# Mutations at a nanobody's interface with the GEI-17 PINIT domain

The starting design is a 119-residue nanobody that lies across several strands of the PINIT domain of GEI-17, an E3 SUMO-protein ligase from Caenorhabditis elegans. All structures and binding effects described here are computed, not measured, and may be mistaken.

Target sequence: KSNRPKKMYADNFEPLPLPFYDVISVLLKPVELHSSDSPTLKQTKQLQFPFLLTAEHISKISYRADVTPLPRYELQLRFFNLTEPVQGPQKDDFPLNCYARVDDSVVQLPNVIPTNKTNAEPKRPSRPVNITSNMNRYKKEHTVAVEWLADKRVWAAGVYFVHRV

Starting nanobody: EVQLVESGGGLVQPGGSLTLSCAASGFTLSNSIRAWYRQAPGKKRELVAGIFSSGNTLYMDSVKGRFTISRDNAKNSVYLQMNSLRAEDTAVYYCAAIGYDDYDNEYYWGQGTLVTVSS

In silico complex, binder last:
Amino acid sequence: KSNRPKKMYADNFEPLPLPFYDVISVLLKPVELHSSDSPTLKQTKQLQFPFLLTAEHISKISYRADVTPLPRYELQLRFFNLTEPVQGPQKDDFPLNCYARVDDSVVQLPNVIPTNKTNAEPKRPSRPVNITSNMNRYKKEHTVAVEWLADKRVWAAGVYFVHRV
Amino acid sequence: EVQLVESGGGLVQPGGSLTLSCAASGFTLSNSIRAWYRQAPGKKRELVAGIFSSGNTLYMDSVKGRFTISRDNAKNSVYLQMNSLRAEDTAVYYCAAIGYDDYDNEYYWGQGTLVTVSS
Repeated sequence: KSNRPKKMYADNFEPLPLPFYDVISVLLKPVELHSSDSPTLKQTKQLQFPFLLTAEHISKISYRADVTPLPRYELQLRFFNLTEPVQGPQKDDFPLNCYARVDDSVVQLPNVIPTNKTNAEPKRPSRPVNITSNMNRYKKEHTVAVEWLADKRVWAAGVYFVHRV
Repeated sequence: EVQLVESGGGLVQPGGSLTLSCAASGFTLSNSIRAWYRQAPGKKRELVAGIFSSGNTLYMDSVKGRFTISRDNAKNSVYLQMNSLRAEDTAVYYCAAIGYDDYDNEYYWGQGTLVTVSS
């Protein structure tokens, strides 16, 4: 019935549902962002993944809210930490030195949270990244690129088309 | 049902060349992105090259200038020309197609073809 595909996706986890968004489409099922090849040294890594938008996706993200009070649609890039087994849905979390772009457009990630703690690892707010403004509304074909400082932890990234309730 | 069948893998010397082919059935090229991924022993699968329906291409940095992806819409096929092969190119190479499934992007994979680069 189907091609017996080997999954590259991060399996056996569930993204935390977001209270003000309904997921309409999954444009990139979460893919693994690999750990460092060295057990002790951190390593900058980068990966790219193509994805598609339909004409309907493009129409909906281009829709002007000032014409009608209909709910808004957006595209979200979500990151997850998959290093340790976790019971229940996984919330958003970001790898170190995380950088992303869609095609040639740099994605604005949530800012690092200020801290007074000495030697604390930088943390970003646990929320999805709205990449709608990074999209060229005249194109169906896109590439998301992610760069991060890999350590022993394993991360994942996915792209979702959502509706704000 | 979508089927993707890779061919052309084998044993080759460093500096040599090899052409991989991938034929698809049950799937039209006009609605798809075609790509090659590879998986080396003990590593995760990674994108090597992609070609959009527009004809635009993308490549991982380590293969730029050495590998060329192309497509033949009439044969519903995609090719990967691999030149100047190195030991680190040893992997199972997978053909992929990315298409629509009720608004979802869905990846379809072939069974893989082994490329071994050694003297």

Residues are numbered sequentially along each chain, not by an antibody scheme. In the binder's CDR3 loop, N105 pairs its backbone with target V26, hydrogen bonds to the backbone of target L52, and rests against target L27 and L52. Binder I33 in CDR1 covers target P50, F51 and L52. In CDR2, binder F52 lies against target P50, E141 and H142, while binder S53 and S54 hydrogen bond to target E141. The framework also takes part: binder Y37 and W109 touch target M8, and binder K44 forms a salt bridge with target E32.

## 1. F52Y

F52Y is predicted to impair binding relative to the starting design. The mutation adds a hydroxyl to the ring that lies against target P50, E141 and H142. Such a group needs room and a hydrogen-bond partner, but the mutant cannot be placed reliably on the target, so the cause remains open.

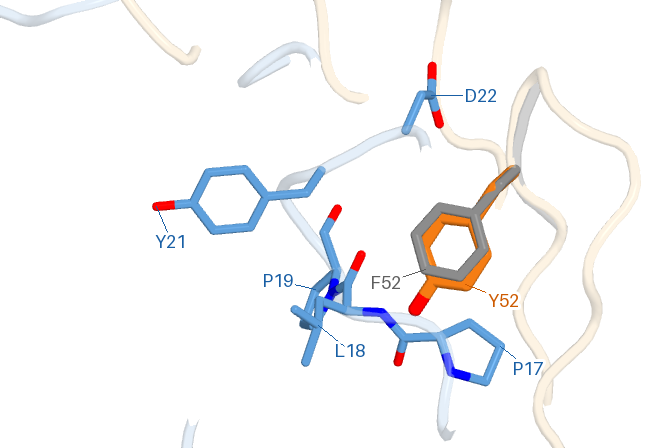
F52Y near target L18, P19 and Y21, with the old binder laid onto the new pose, the old side chain gray, the new one orange and target residues blue. Only one of the repeated predictions is pictured each time, with dashes for its possible hydrogen bonds; only those that persist from model to model count as bonds in the text.

## 2. F52K

With F52K, predicted affinity falls below that of the starting design. A flexible, charged chain replaces the aromatic ring, and no dependable binding geometry emerges. Lysine could in principle pair with target E141, but that probably does not make up for losing a flat surface against target P50.

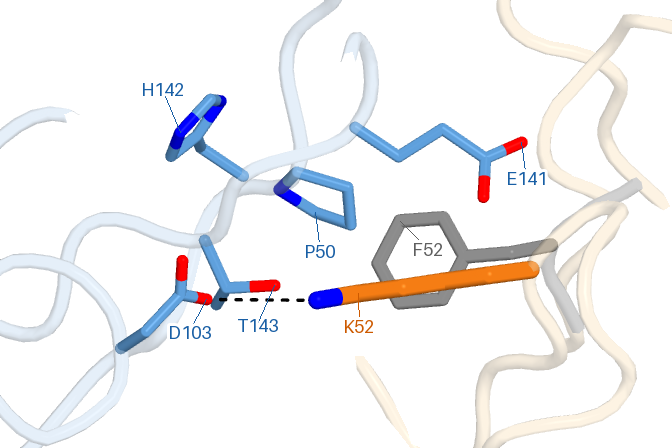
F52K with target P50, E141, H142 and T143.

## 3. N105W+E106S+Y107W

N105W+E106S+Y107W is predicted to destabilize the starting complex. It removes the small amide of binder N105, the salt bridge from binder E106 to target K29, and the tyrosine that hydrogen bonds to the backbone of target P50. The new contacts are uncertain. Bulky tryptophans may fit poorly here, although no single mutation can be blamed.

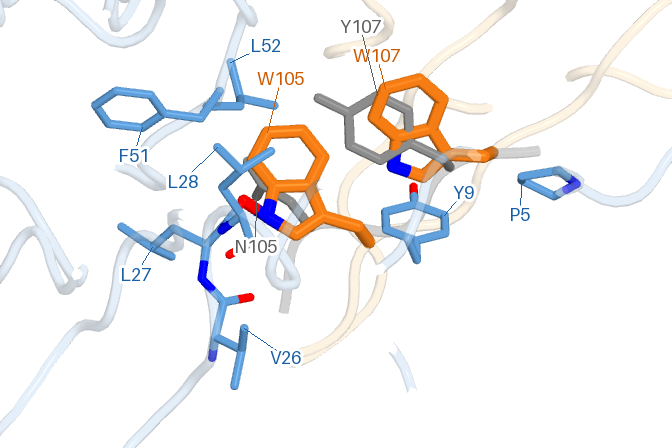
N105W and Y107W with target Y9, V26, L27, L28 and L52.

## 4. F52Y+S54D+D104Y

F52Y+S54D+D104Y is predicted to be tolerated, with no clear gain, so the starting design is retained. Binder Y52 hydrogen bonds to target T143, and binder Y104 pairs its backbone with target V26 while touching target V26 and K29. However, binder D54 puts a negative charge beside target E141, where serine offers a hydrogen bond, and the salt bridge from binder K44 to target E32 disappears. Gains and losses may cancel. Since F52Y alone is expected to hurt, its effect appears to be offset by the accompanying mutations.

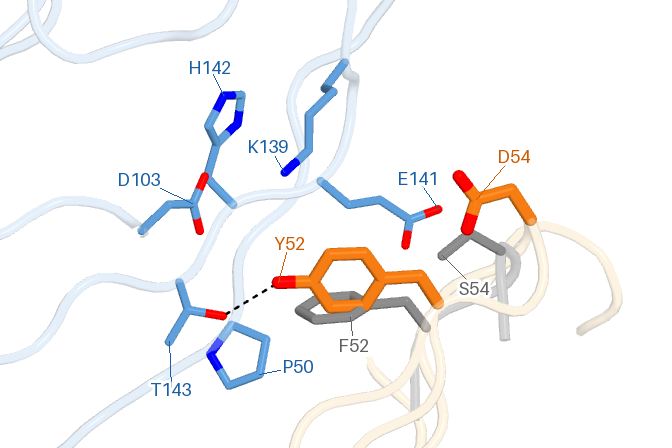
F52Y and S54D with target P50, K139, E141 and T143.

## 5. D104M+N105W

D104M+N105W is expected to hurt binding compared with the starting design. Both original residues hydrogen bond to the target backbone around V26, and their replacements are larger and more hydrophobic. This may disturb the close approach of the two chains, though the mutant's position is too uncertain to confirm it.

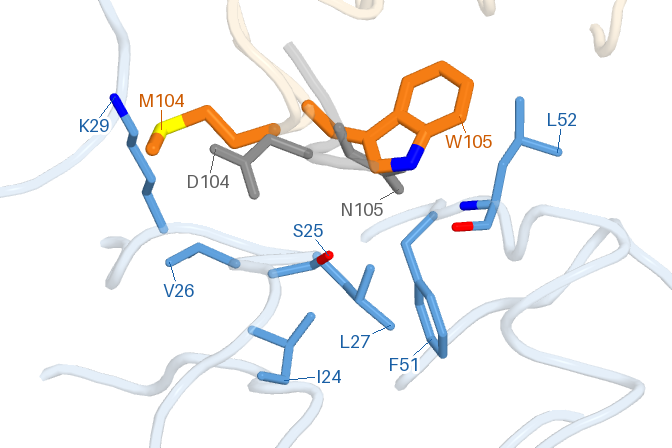
D104M and N105W with target S25, V26, L27 and L52.

## 6. G99E+D104Y+E106Y

G99E+D104Y+E106Y is predicted to be damaging, leaving the starting design ahead. Binder G99 only grazes target L52, and glutamate would bring bulk and charge toward that hydrophobic residue. E106Y also removes the acidic partner of target K29. Either could matter, but the model gives no trustworthy arrangement from which to judge.

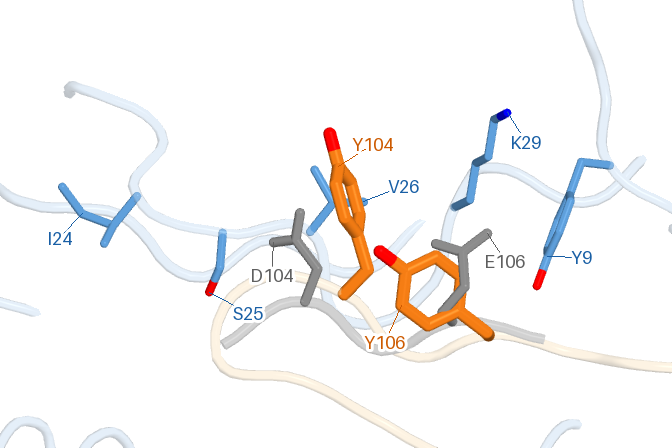
D104Y and E106Y with target S25, V26 and K29.

## 7. F52Y+Y100F+N105Y

Predicted affinity falls when the starting design receives F52Y+Y100F+N105Y. The binder ring beside target T54 loses its hydroxyl, the ring beside target P50 gains one, and an aromatic group replaces the amide at target L52. The resulting interface is unresolved. The outcome resembles those of earlier mutants with a large ring at binder position 105, but F52Y could also account for it.

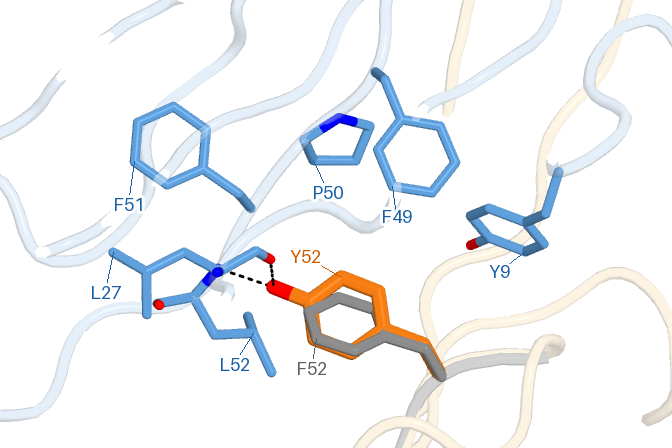
F52Y near target F49, P50, F51 and L52, with the old binder laid onto the new pose.

## 8. S54D+G99D

S54D+G99D leaves predicted binding about unchanged and is not carried forward. It introduces acids at binder positions next to target E141 and L52, neither an obvious partner for a negative charge. The original contacts do not explain the neutral result, and the mutant's doubtful placement makes it weak evidence that these acids fit.

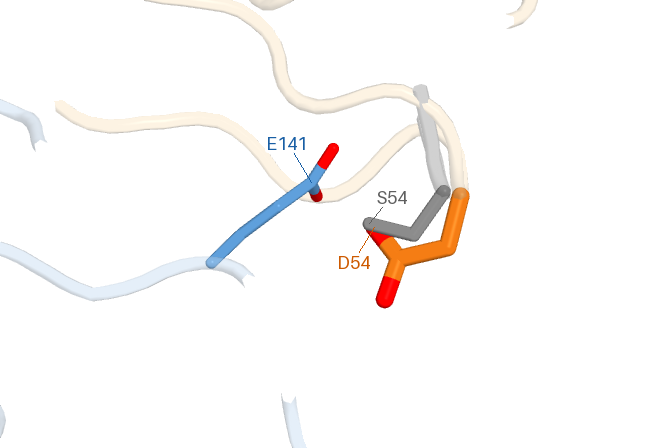
S54D with target E141.

## 9. Y100A+D101T+D104Y

Y100A+D101T+D104Y is predicted to improve binding greatly and becomes the best design so far. Where binder Y100 leans on target T54, the much smaller A100 sits against target L52. Binder T101 brushes target T54 and H57, replacing an aspartate with no steady partner, while binder Y104 makes only light contact with target V26.

Neighboring contacts shift too. Binder D102 now hydrogen bonds to target T54, touches target E56, and takes over from binder Y103 in making a backbone hydrogen bond to target S25. The salt bridge from binder E106 to target K29 is lost. Less bulk at position 100 and less negative charge may let the loop settle more favorably, but the three mutations share the credit.

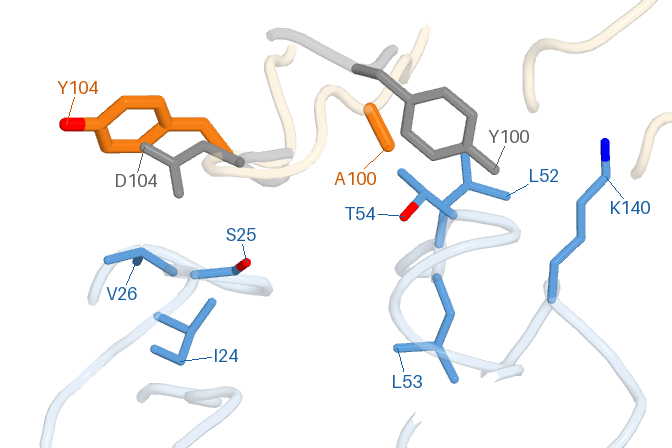
Y100A and D104Y with target S25, V26, L52 and T54.

## 10. S54R+Y103F+N105W

Added to the best design so far, S54R+Y103F+N105W is predicted to destabilize the complex severely. Before mutation, binder Y103 and N105 both pair with the backbone of target V26, and N105 nestles among target L27, F51 and L52. Afterward, no reliable binding mode is found. Crowding by tryptophan is again plausible, although replacing the small serine at binder position 54 may contribute.

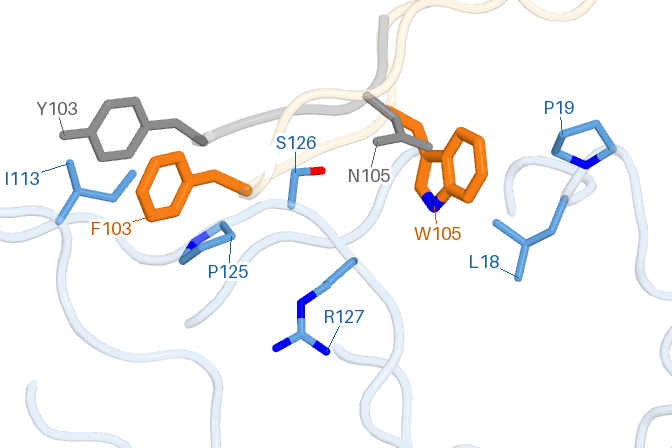
N105W and Y103F near target L18, P19, I113 and P125, with the old binder laid onto the new pose.

## 11. T101Y+Y103V

With T101Y+Y103V, predicted affinity falls far below that of the best design so far. Tyrosine may be too large where binder T101 skims target T54 and H57, and a branched valine could alter the binder backbone that pairs with target V26. Both ideas are tentative because the new contacts cannot be established.

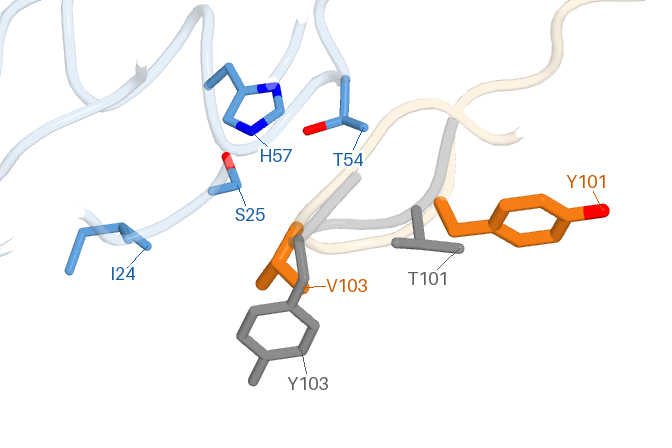
T101Y and Y103V with target I24, S25, T54 and H57.

## 12. D102R

D102R is predicted to be advantageous and joins the best design so far. The binder backbone at this position keeps its hydrogen bonds to target S25 and H57, while the hydrogen bond to target T54 and the contact with target E56 are lost. Removing an acid from beside E56 plausibly relieves repulsion. Arginine itself comes close to the positive target K60, however, so charge matching is only a partial explanation.

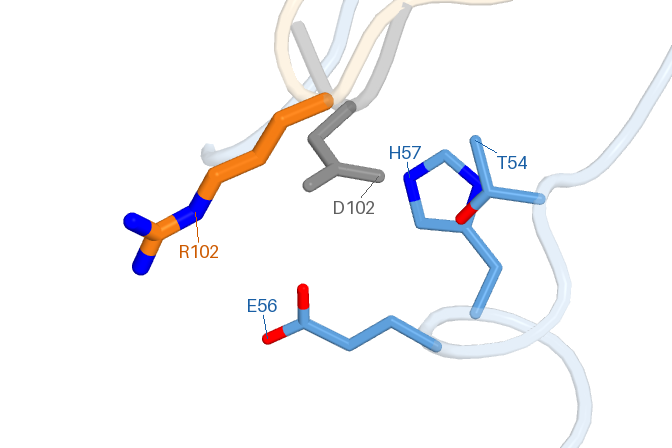
D102R with target T54, E56 and H57.

## 13. I33F+Y103D

I33F+Y103D is predicted to stabilize the complex further, and both mutations are carried forward. Binder F33 rests on target P50, giving up isoleucine's contacts with target F51 and L52. Binder D103 preserves the backbone pairing with target V26, which therefore needs no aromatic ring.

Elsewhere, binder N31 gains a hydrogen bond to the backbone of target L53 and touches target K140, and binder F52 reaches target L52. Binder R102 is no longer close to target K60. These changes may outweigh the loss of binder L47's contact with target Q48 and of a hydrogen bond from binder S53 to target E141. The share due to each mutation is unknown.

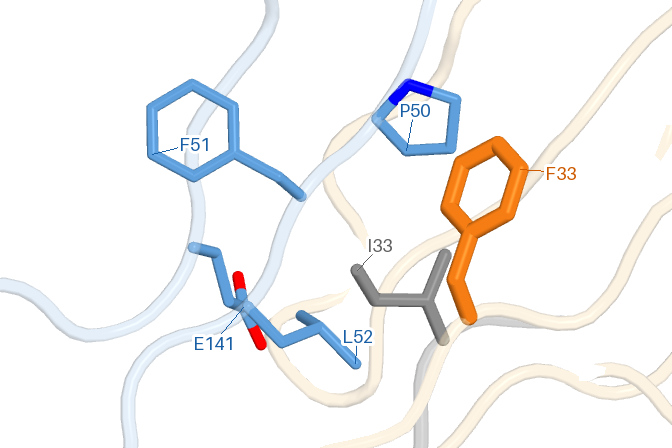
I33F with target P50, F51, L52 and E141.

## 14. R102E+D103Y

R102E+D103Y is predicted to impair binding slightly relative to the best design so far and is not kept. Both binder positions retain their backbone hydrogen bonds, to target S25 and V26 respectively, which may explain the small effect. Binder Y107 gains contacts with target R4 and Y9, while binder D61 loses its hydrogen bond to target Q46. A penalty for returning an acid to the vicinity of target E56 would agree with the D102R result, but this pair does not isolate it.

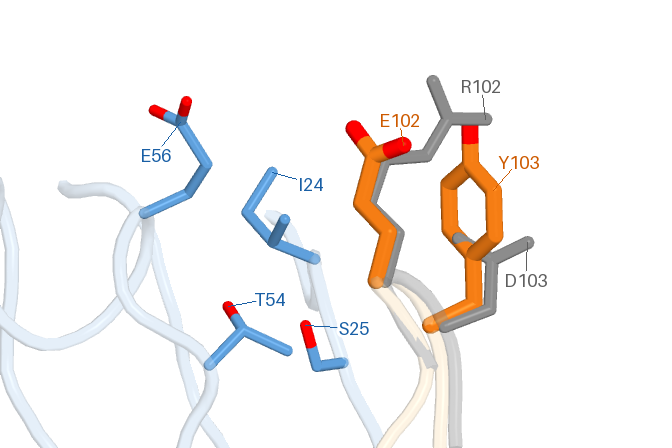
R102E and D103Y with target I24, S25, T54 and E56.

## The final design and what the target favors

The best design overall is mutant 13, which carries I33F+Y100A+D101T+D102R+Y103D+D104Y relative to the start. It is predicted to bind far better than the starting design, and its interface is modelled with confidence.

Final nanobody: EVQLVESGGGLVQPGGSLTLSCAASGFTLSNSFRAWYRQAPGKKRELVAGIFSSGNTLYMDSVKGRFTISRDNAKNSVYLQMNSLRAEDTAVYYCAAIGATRDYNEYYWGQGTLVTVSS

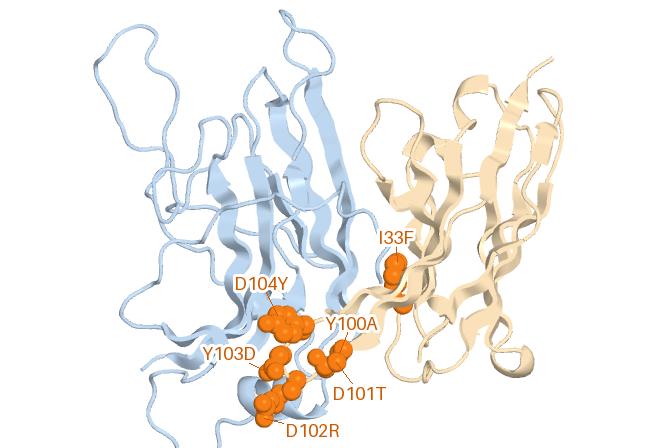
The whole final complex, with the target pale blue, the binder pale orange and side chains that differ from the start as orange spheres.

The predictions favor a CDR3 whose backbone at positions 102, 103 and 105 hydrogen bonds to the target strand at S25 and V26. The preferred loop combines small residues at 100 and 101 with tyrosine at 104, a set supported only as a group. Arginine is favored over aspartate at binder position 102, while position 103 keeps its backbone pairing with either tyrosine or aspartate.

Around that loop, the favored binder places hydrophobic rings at 33 and 52 against target P50 and keeps serines at 53 and 54 beside target E141. Its aromatic Y37, Y107 and W109 cover target M8.

The predictions argue most consistently against replacing binder N105 with a large ring: every such mutant is expected to bind less well, although each also carries other mutations. They also disfavor lysine or a lone tyrosine substitution at binder position 52, and the pair T101Y+Y103V. Overall, they favor side chains that let the CDR3 backbone lie close to the target, with compact residues at binder positions 100 and 105 against target L52.